User: The target is a DUF4440 domain-containing protein.

Target sequence: MSEQSVEFVEGVYGAFARGDVPAVLGAFADDIEWFEAEGMPYGGLHRGPEAVAQNVFGPIVEDVEGFAVTPEELIGSGATVAAVVRYTGTGKATGKVLDVPAVHVWDIRDGKLARFRQFIDTVKFAEVVPASVTTAA

Starting minibinder: MTFAERLQEKLRRGERLTPSERRAVRRAIRYYKWKAPRMVNSIRNRPGLTPEEQERKVREYLREINEYVRRYEELLRS

In silico complex, binder last:
Amino acid sequence: MSEQSVEFVEGVYGAFARGDVPAVLGAFADDIEWFEAEGMPYGGLHRGPEAVAQNVFGPIVEDVEGFAVTPEELIGSGATVAAVVRYTGTGKATGKVLDVPAVHVWDIRDGKLARFRQFIDTVKFAEVVPASVTTAA
Amino acid sequence: MTFAERLQEKLRRGERLTPSERRAVRRAIRYYKWKAPRMVNSIRNRPGLTPEEQERKVREYLREINEYVRRYEELLRS
């Protein structure tokens, strides 16, 4: 279970890195709950793959040139995977370098990602992508 | 292997797309149609590019996206 869960999540990060958003969304449960950290420009609960794509993925790629999420360590426990990741890129409006650590917690149900929780340095993120310049909300 | 390629291979093996897979394909089509005008606008406002460079990148992007949409539309007709 946990070994397969880690491999599954690694595959999802790989798909995102390739820009294969349909593969990422295809891994989501239809009723996925996506908890974006409240201090993020895209903060709050987003329900379902389409809301995540439109309110999180689209806006962050628009706001950050060369946006990438690099997994550094994945820790599996049953159907839960904690991923230590790094967000990188360049804030399009500010020109500042984005280089912040985050933790993602994924919960798997019936072979799909059913819940995502993001924990991230929102102060460092906001220095690069201030809420007043984003298109999200 | 892309999502579209994975589903195409499934069909080549004689399998059918599940209802969940068909929903994901429809979602992919909606995603690209939603994203395309936003990306075009982003390219046209990108600093450091001449208008000629911007329009070249727009054409390249739209060609790529139209191909992706076509592939997904073909999957729905299977």

All structures and binding effects here are inferred by computation, not observed.

Would ordering the binder with F3L, R27K, A28Y and W34Y give me a better one than I have now?

Model: No, a far worse binder is predicted. The variant has no reliable pose, so its contacts are unknown. Binder Ala28 originally sits against target Pro22, where tyrosine may not fit, but any of the four replacements could contribute. The starting design remains the incumbent.

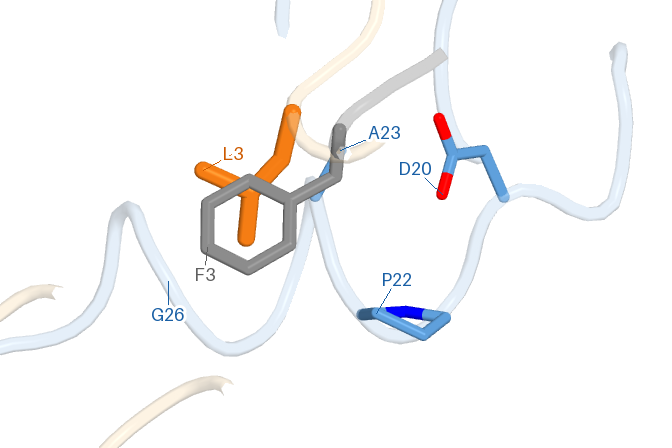
F3L is overlaid on the earlier pose, with the old side chain gray, the new one orange, and target Asp20, Pro22, Ala23 and Gly26 blue. Each close-up shows one of several predicted models, with close polar atoms joined by dashes; the text counts only contacts that most of the models share.

User: Pick the word for binding with F3L alone: stronger or weaker?

Model: Stronger, as modelled, making this the incumbent. Like phenylalanine, Leu3 in the binder's first helix rests on target Pro22 and Ala23 and makes a backbone hydrogen bond to target Asp20. The unchanged contacts don't explain the gain.

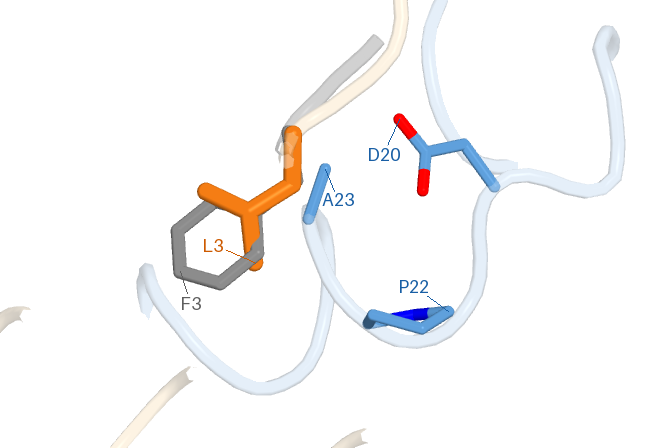
F3L appears beside target Asp20, Pro22 and Ala23.

User: What's the binding outcome of W34S?

Model: A large predicted reduction. Trp34, in the binder's second helix, covers target Gln54 and Gly58. With serine no dependable pose emerges, suggesting that the broad ring supplies packing a small polar group cannot.

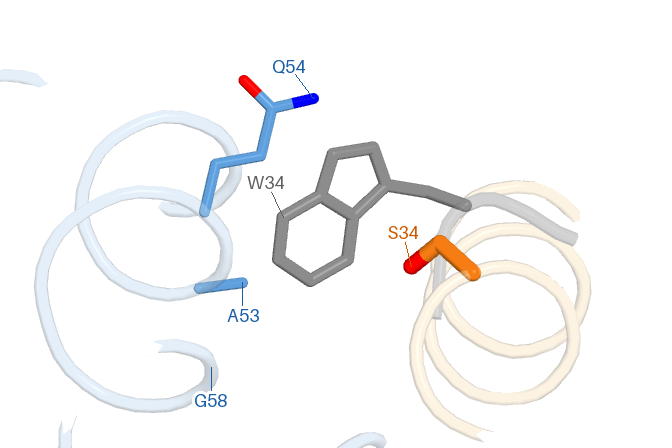
W34S is shown with target Ala53, Gln54 and Gly58.

User: Would ordering K35L give me a better binder?

Model: No, a much worse one is expected. Binder Lys35, also in the second helix, has no steady target contact, yet the leucine variant cannot be placed with confidence. The contacts leave this unexplained.

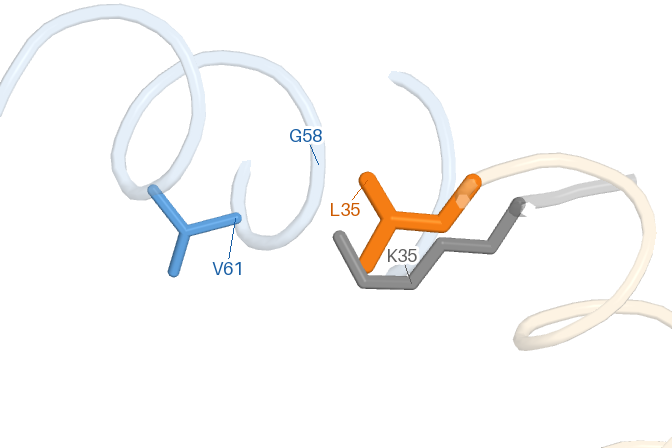
K35L is drawn near target Gly58 and Val61.

User: With R27L, S42R and G48S together, is binding stronger or weaker?

Model: Stronger in the prediction, and all three carry forward. Binder Leu27 gives up arginine's salt bridge to target Asp30 and contact with Glu50, but stays against the target's nonpolar Leu25 and Pro49, which suit it. Farther along the second helix, binder Arg42 forms a salt bridge with target Glu62, which serine only grazes. Binder loop position 48 stays out of contact.

The pose also shifts: binder Arg23 gains hydrogen bonds to the backbone of target Gly26 and Phe28. No single replacement can take the credit.

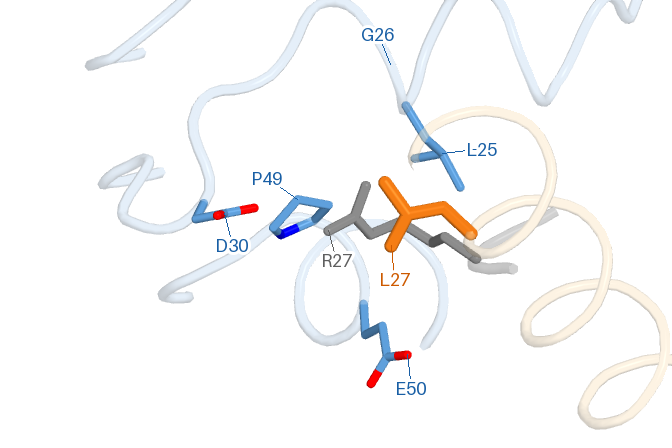
R27L appears among target Leu25, Asp30, Pro49 and Glu50.

User: What does A28G do to binding?

Model: It brings a computed improvement and joins the incumbent. Binder Ala28 presses against target Val21 and Pro22, whereas glycine only brushes Pro22. Glycine usually costs helix stability, but removing the methyl group may relieve crowding here.

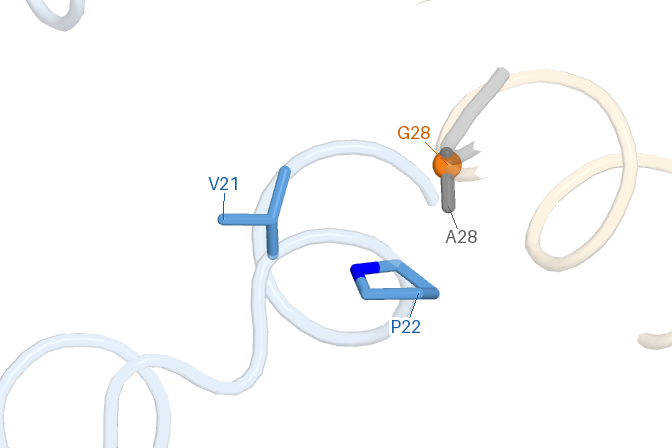
A28G is shown beside target Val21 and Pro22.

User: Would I get a better binder by ordering W34S, V40A and R42Y?

Model: No, the prediction is far worse. Binder Ser34 loses tryptophan's packing and hydrogen bond with target Gln54, while binder Tyr42 leaves target Glu62 for Lys92. Binder position 40 makes no steady contact either way. W34S is damaging alone in an earlier step, so it may suffice to explain this.

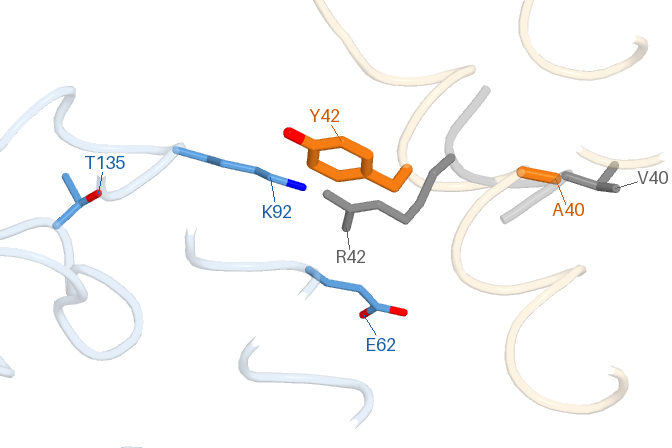
R42Y and V40A are drawn with target Glu62, Lys92 and Thr135.

User: Which word fits the A24M variant's binding: stronger or weaker?

Model: Weaker, by a wide predicted margin. Binder Ala24, in the second helix, lightly touches target Pro22 and Gly26. Methionine yields no trustworthy pose, perhaps because its long side chain lacks room.

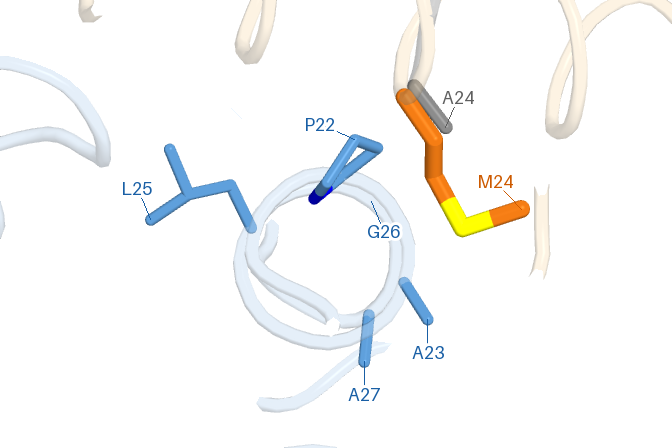
A24M is overlaid on the earlier pose near target Pro22, Leu25 and Gly26.

User: What's the binding outcome of M1W?

Model: No meaningful shift is predicted, so the incumbent stays. Either side chain at the binder's tip only skims target Arg18 and Asp20, so the larger ring apparently finds little to grip.

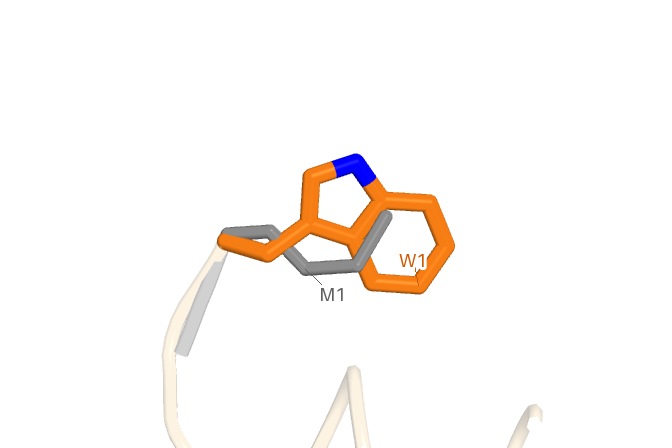
M1W is shown with no target residue close enough to draw.

User: Would ordering R30N improve on the incumbent?

Model: No, an equivalent binder is expected, and Arg30 stays. This second-helix position trades a salt bridge with target Glu50 for a hydrogen bond, suggesting that a neutral polar partner can serve.

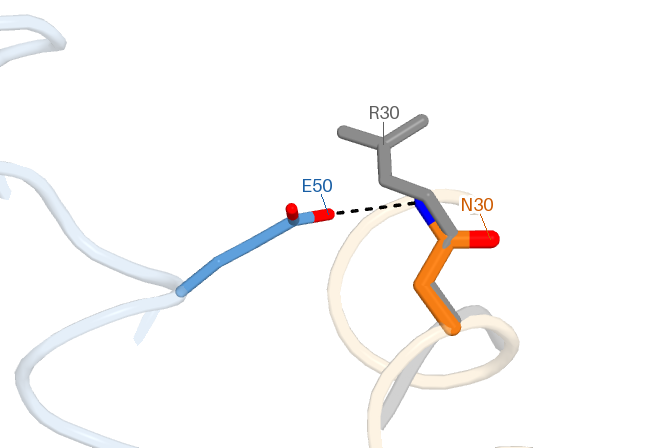
R30N appears with target Glu50.

User: Stronger or weaker binding for S20E, Y31S, R38N and R42H?

Model: Much weaker, as computed, with no reliable pose. In the incumbent, Ser20 hydrogen-bonds to target Lys112, Tyr31 lies on target Val21 and Ala53, and Arg38 and Arg42 engage target Glu62. Losing the tyrosine ring and both arginines plausibly hurts, but their effects cannot be separated.

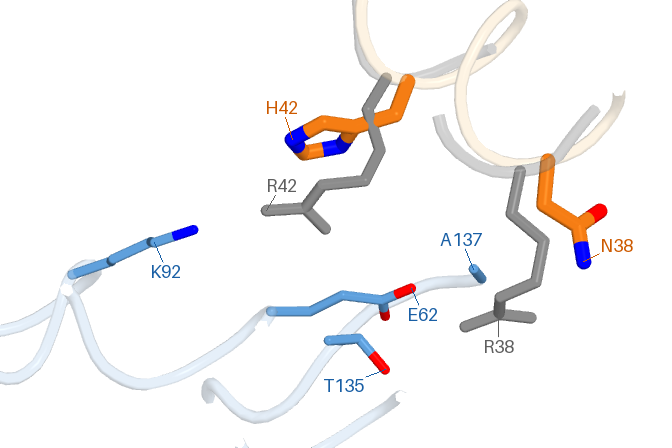
R42H and R38N are overlaid on the earlier pose near target Glu62 and Lys92.

User: What happens to binding with M1R, A4L, S20D and V25A?

Model: An improvement is predicted, and all four enter the incumbent. Binder Asp20, early in the second helix, replaces serine's hydrogen bond to target Lys112 with a salt bridge. Binder position 1 still only grazes the target, and positions 4 and 25 remain without steady contact. The new charge pair is a plausible cause, though no step isolates it.

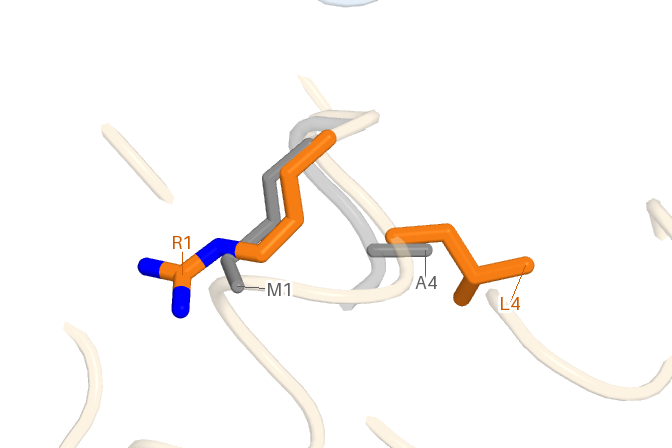
M1R and A4L are shown with no target residue near enough to draw.

User: Would ordering A24E, Y31N, Y32N and R42N give me a better binder?

Model: No, it is modelled as far worse, and its placement is uncertain. The binder loses Tyr31 from target Val21 and Ala53, Tyr32 from target Pro22, and Arg42 from target Glu62. Its Glu24 also adds bulk and charge where methionine fares badly. Any of these could matter.

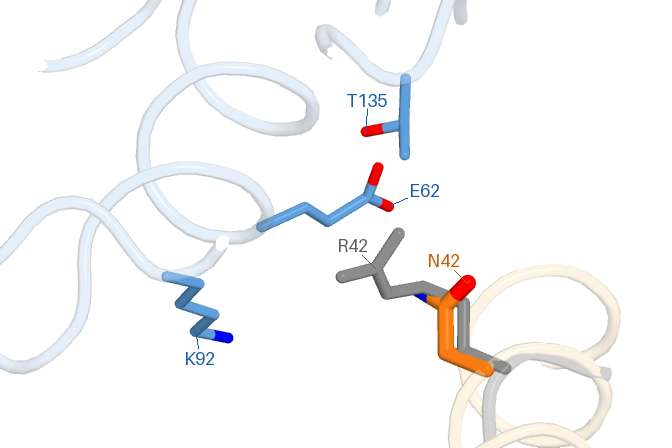
R42N is overlaid on the earlier pose beside target Glu62, Lys92 and Thr135.

User: Pick the word for binding with R1E, L27R and G28A: stronger or weaker?

Model: Weaker, with a large predicted drop. Binder Arg27 forms salt bridges with target Asp30 and Glu50, binder Ala28 leans on target Pro22 again, and binder position 1 stays marginal. However, binder Arg23 loses its hydrogen bonds to the target backbone. The larger side chains may prevent the fit those bonds need, outweighing the added salt bridges.

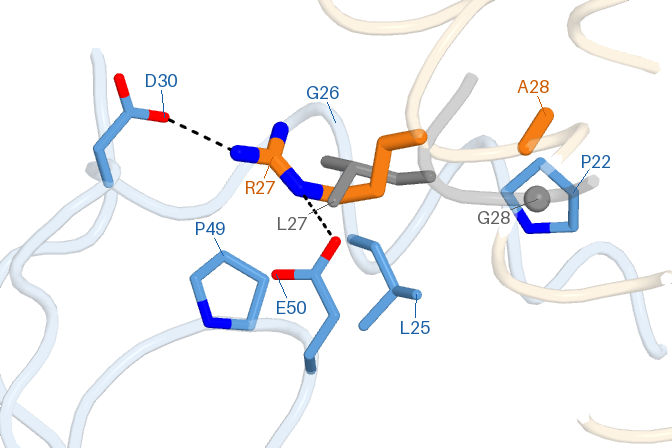
L27R and G28A appear with target Pro22, Leu25, Asp30 and Glu50.

User: What's the binding outcome of R23I, R30Q and R42K?

Model: A large computed reduction. Binder Ile23 loses arginine's salt bridge to target Asp30 and its bonds to the backbone of target Gly26 and Phe28, which a hydrocarbon side chain cannot make. Binder Gln30 scarcely reaches target Glu50, and binder Lys42 still touches target Glu62 but loses the bond to its backbone.

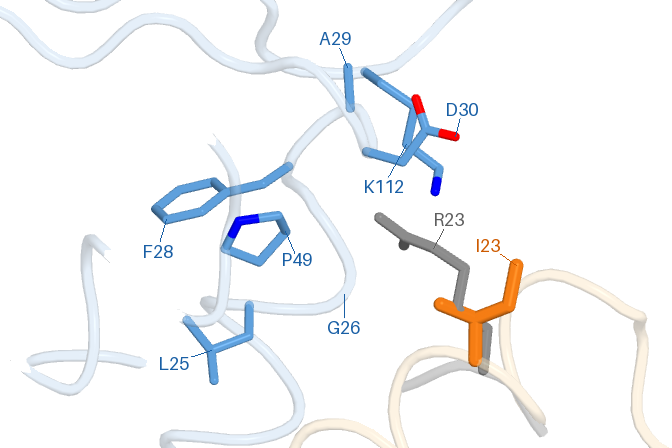
R23I is drawn with target Gly26, Phe28, Asp30 and Lys112.

User: Would ordering R42K alone give me a better binder?

Model: No, an equivalent one is predicted, so the incumbent stands. Lysine stays against target Glu62, and the lost hydrogen bond seems dispensable. That points to R23I, possibly with R30Q, as the source of the previous step's drop.

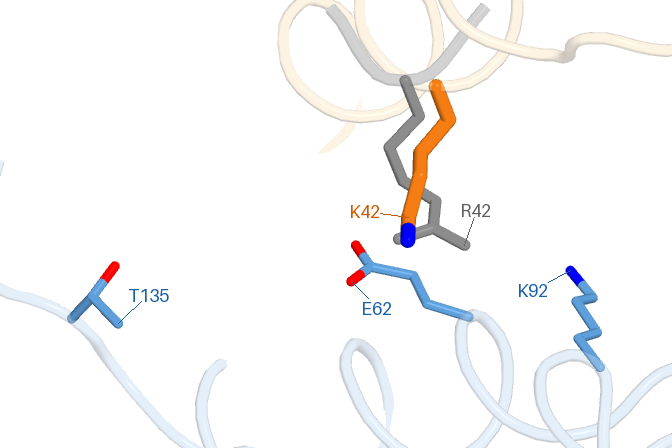
R42K is shown beside target Glu62, Lys92 and Thr135.

User: Which design comes out best, and what does this target want?

Model: The best carries M1R, F3L, A4L, S20D, V25A, R27L, A28G, S42R and G48S. It is predicted to bind far better than the start, with a confidently modelled interface.

Final sequence: RTLLERLQEKLRRGERLTPDERRAARLGIRYYKWKAPRMVNRIRNRPSLTPEEQERKVREYLREINEYVRRYEELLRS

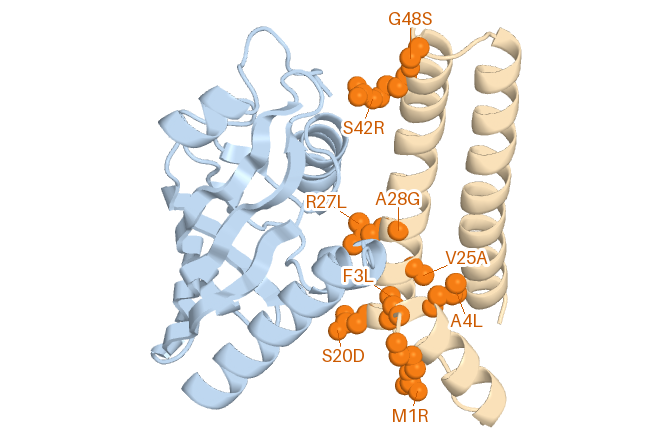
The whole complex shows the target in pale blue, the binder in pale orange, and side chains that differ from the start as orange spheres.

The predictions favor an interface carried mainly by the binder's second helix. Its nonpolar contacts put Leu27 on target Leu25 and Pro49, Tyr31 on target Val21 and Ala53, and the large Trp34 on target Gln54 and Gly58. Binder Leu3, Tyr32 and Tyr72 gather around target Pro22, where binder Ala24 and Gly28 appear best kept small.

They also favor complementary charges: binder Asp20 for target Lys112, binder Arg23 for target Asp30 and the nearby backbone, and binder Arg38 for target Glu62, though none is tested alone. Binder position 42 accepts arginine or lysine, and position 30 arginine or asparagine.

In the binder, the predictions disfavor bulk at position 24, serine at 34 and leucine at 35, along with changes that add salt bridges while costing Arg23 its hold on the target backbone.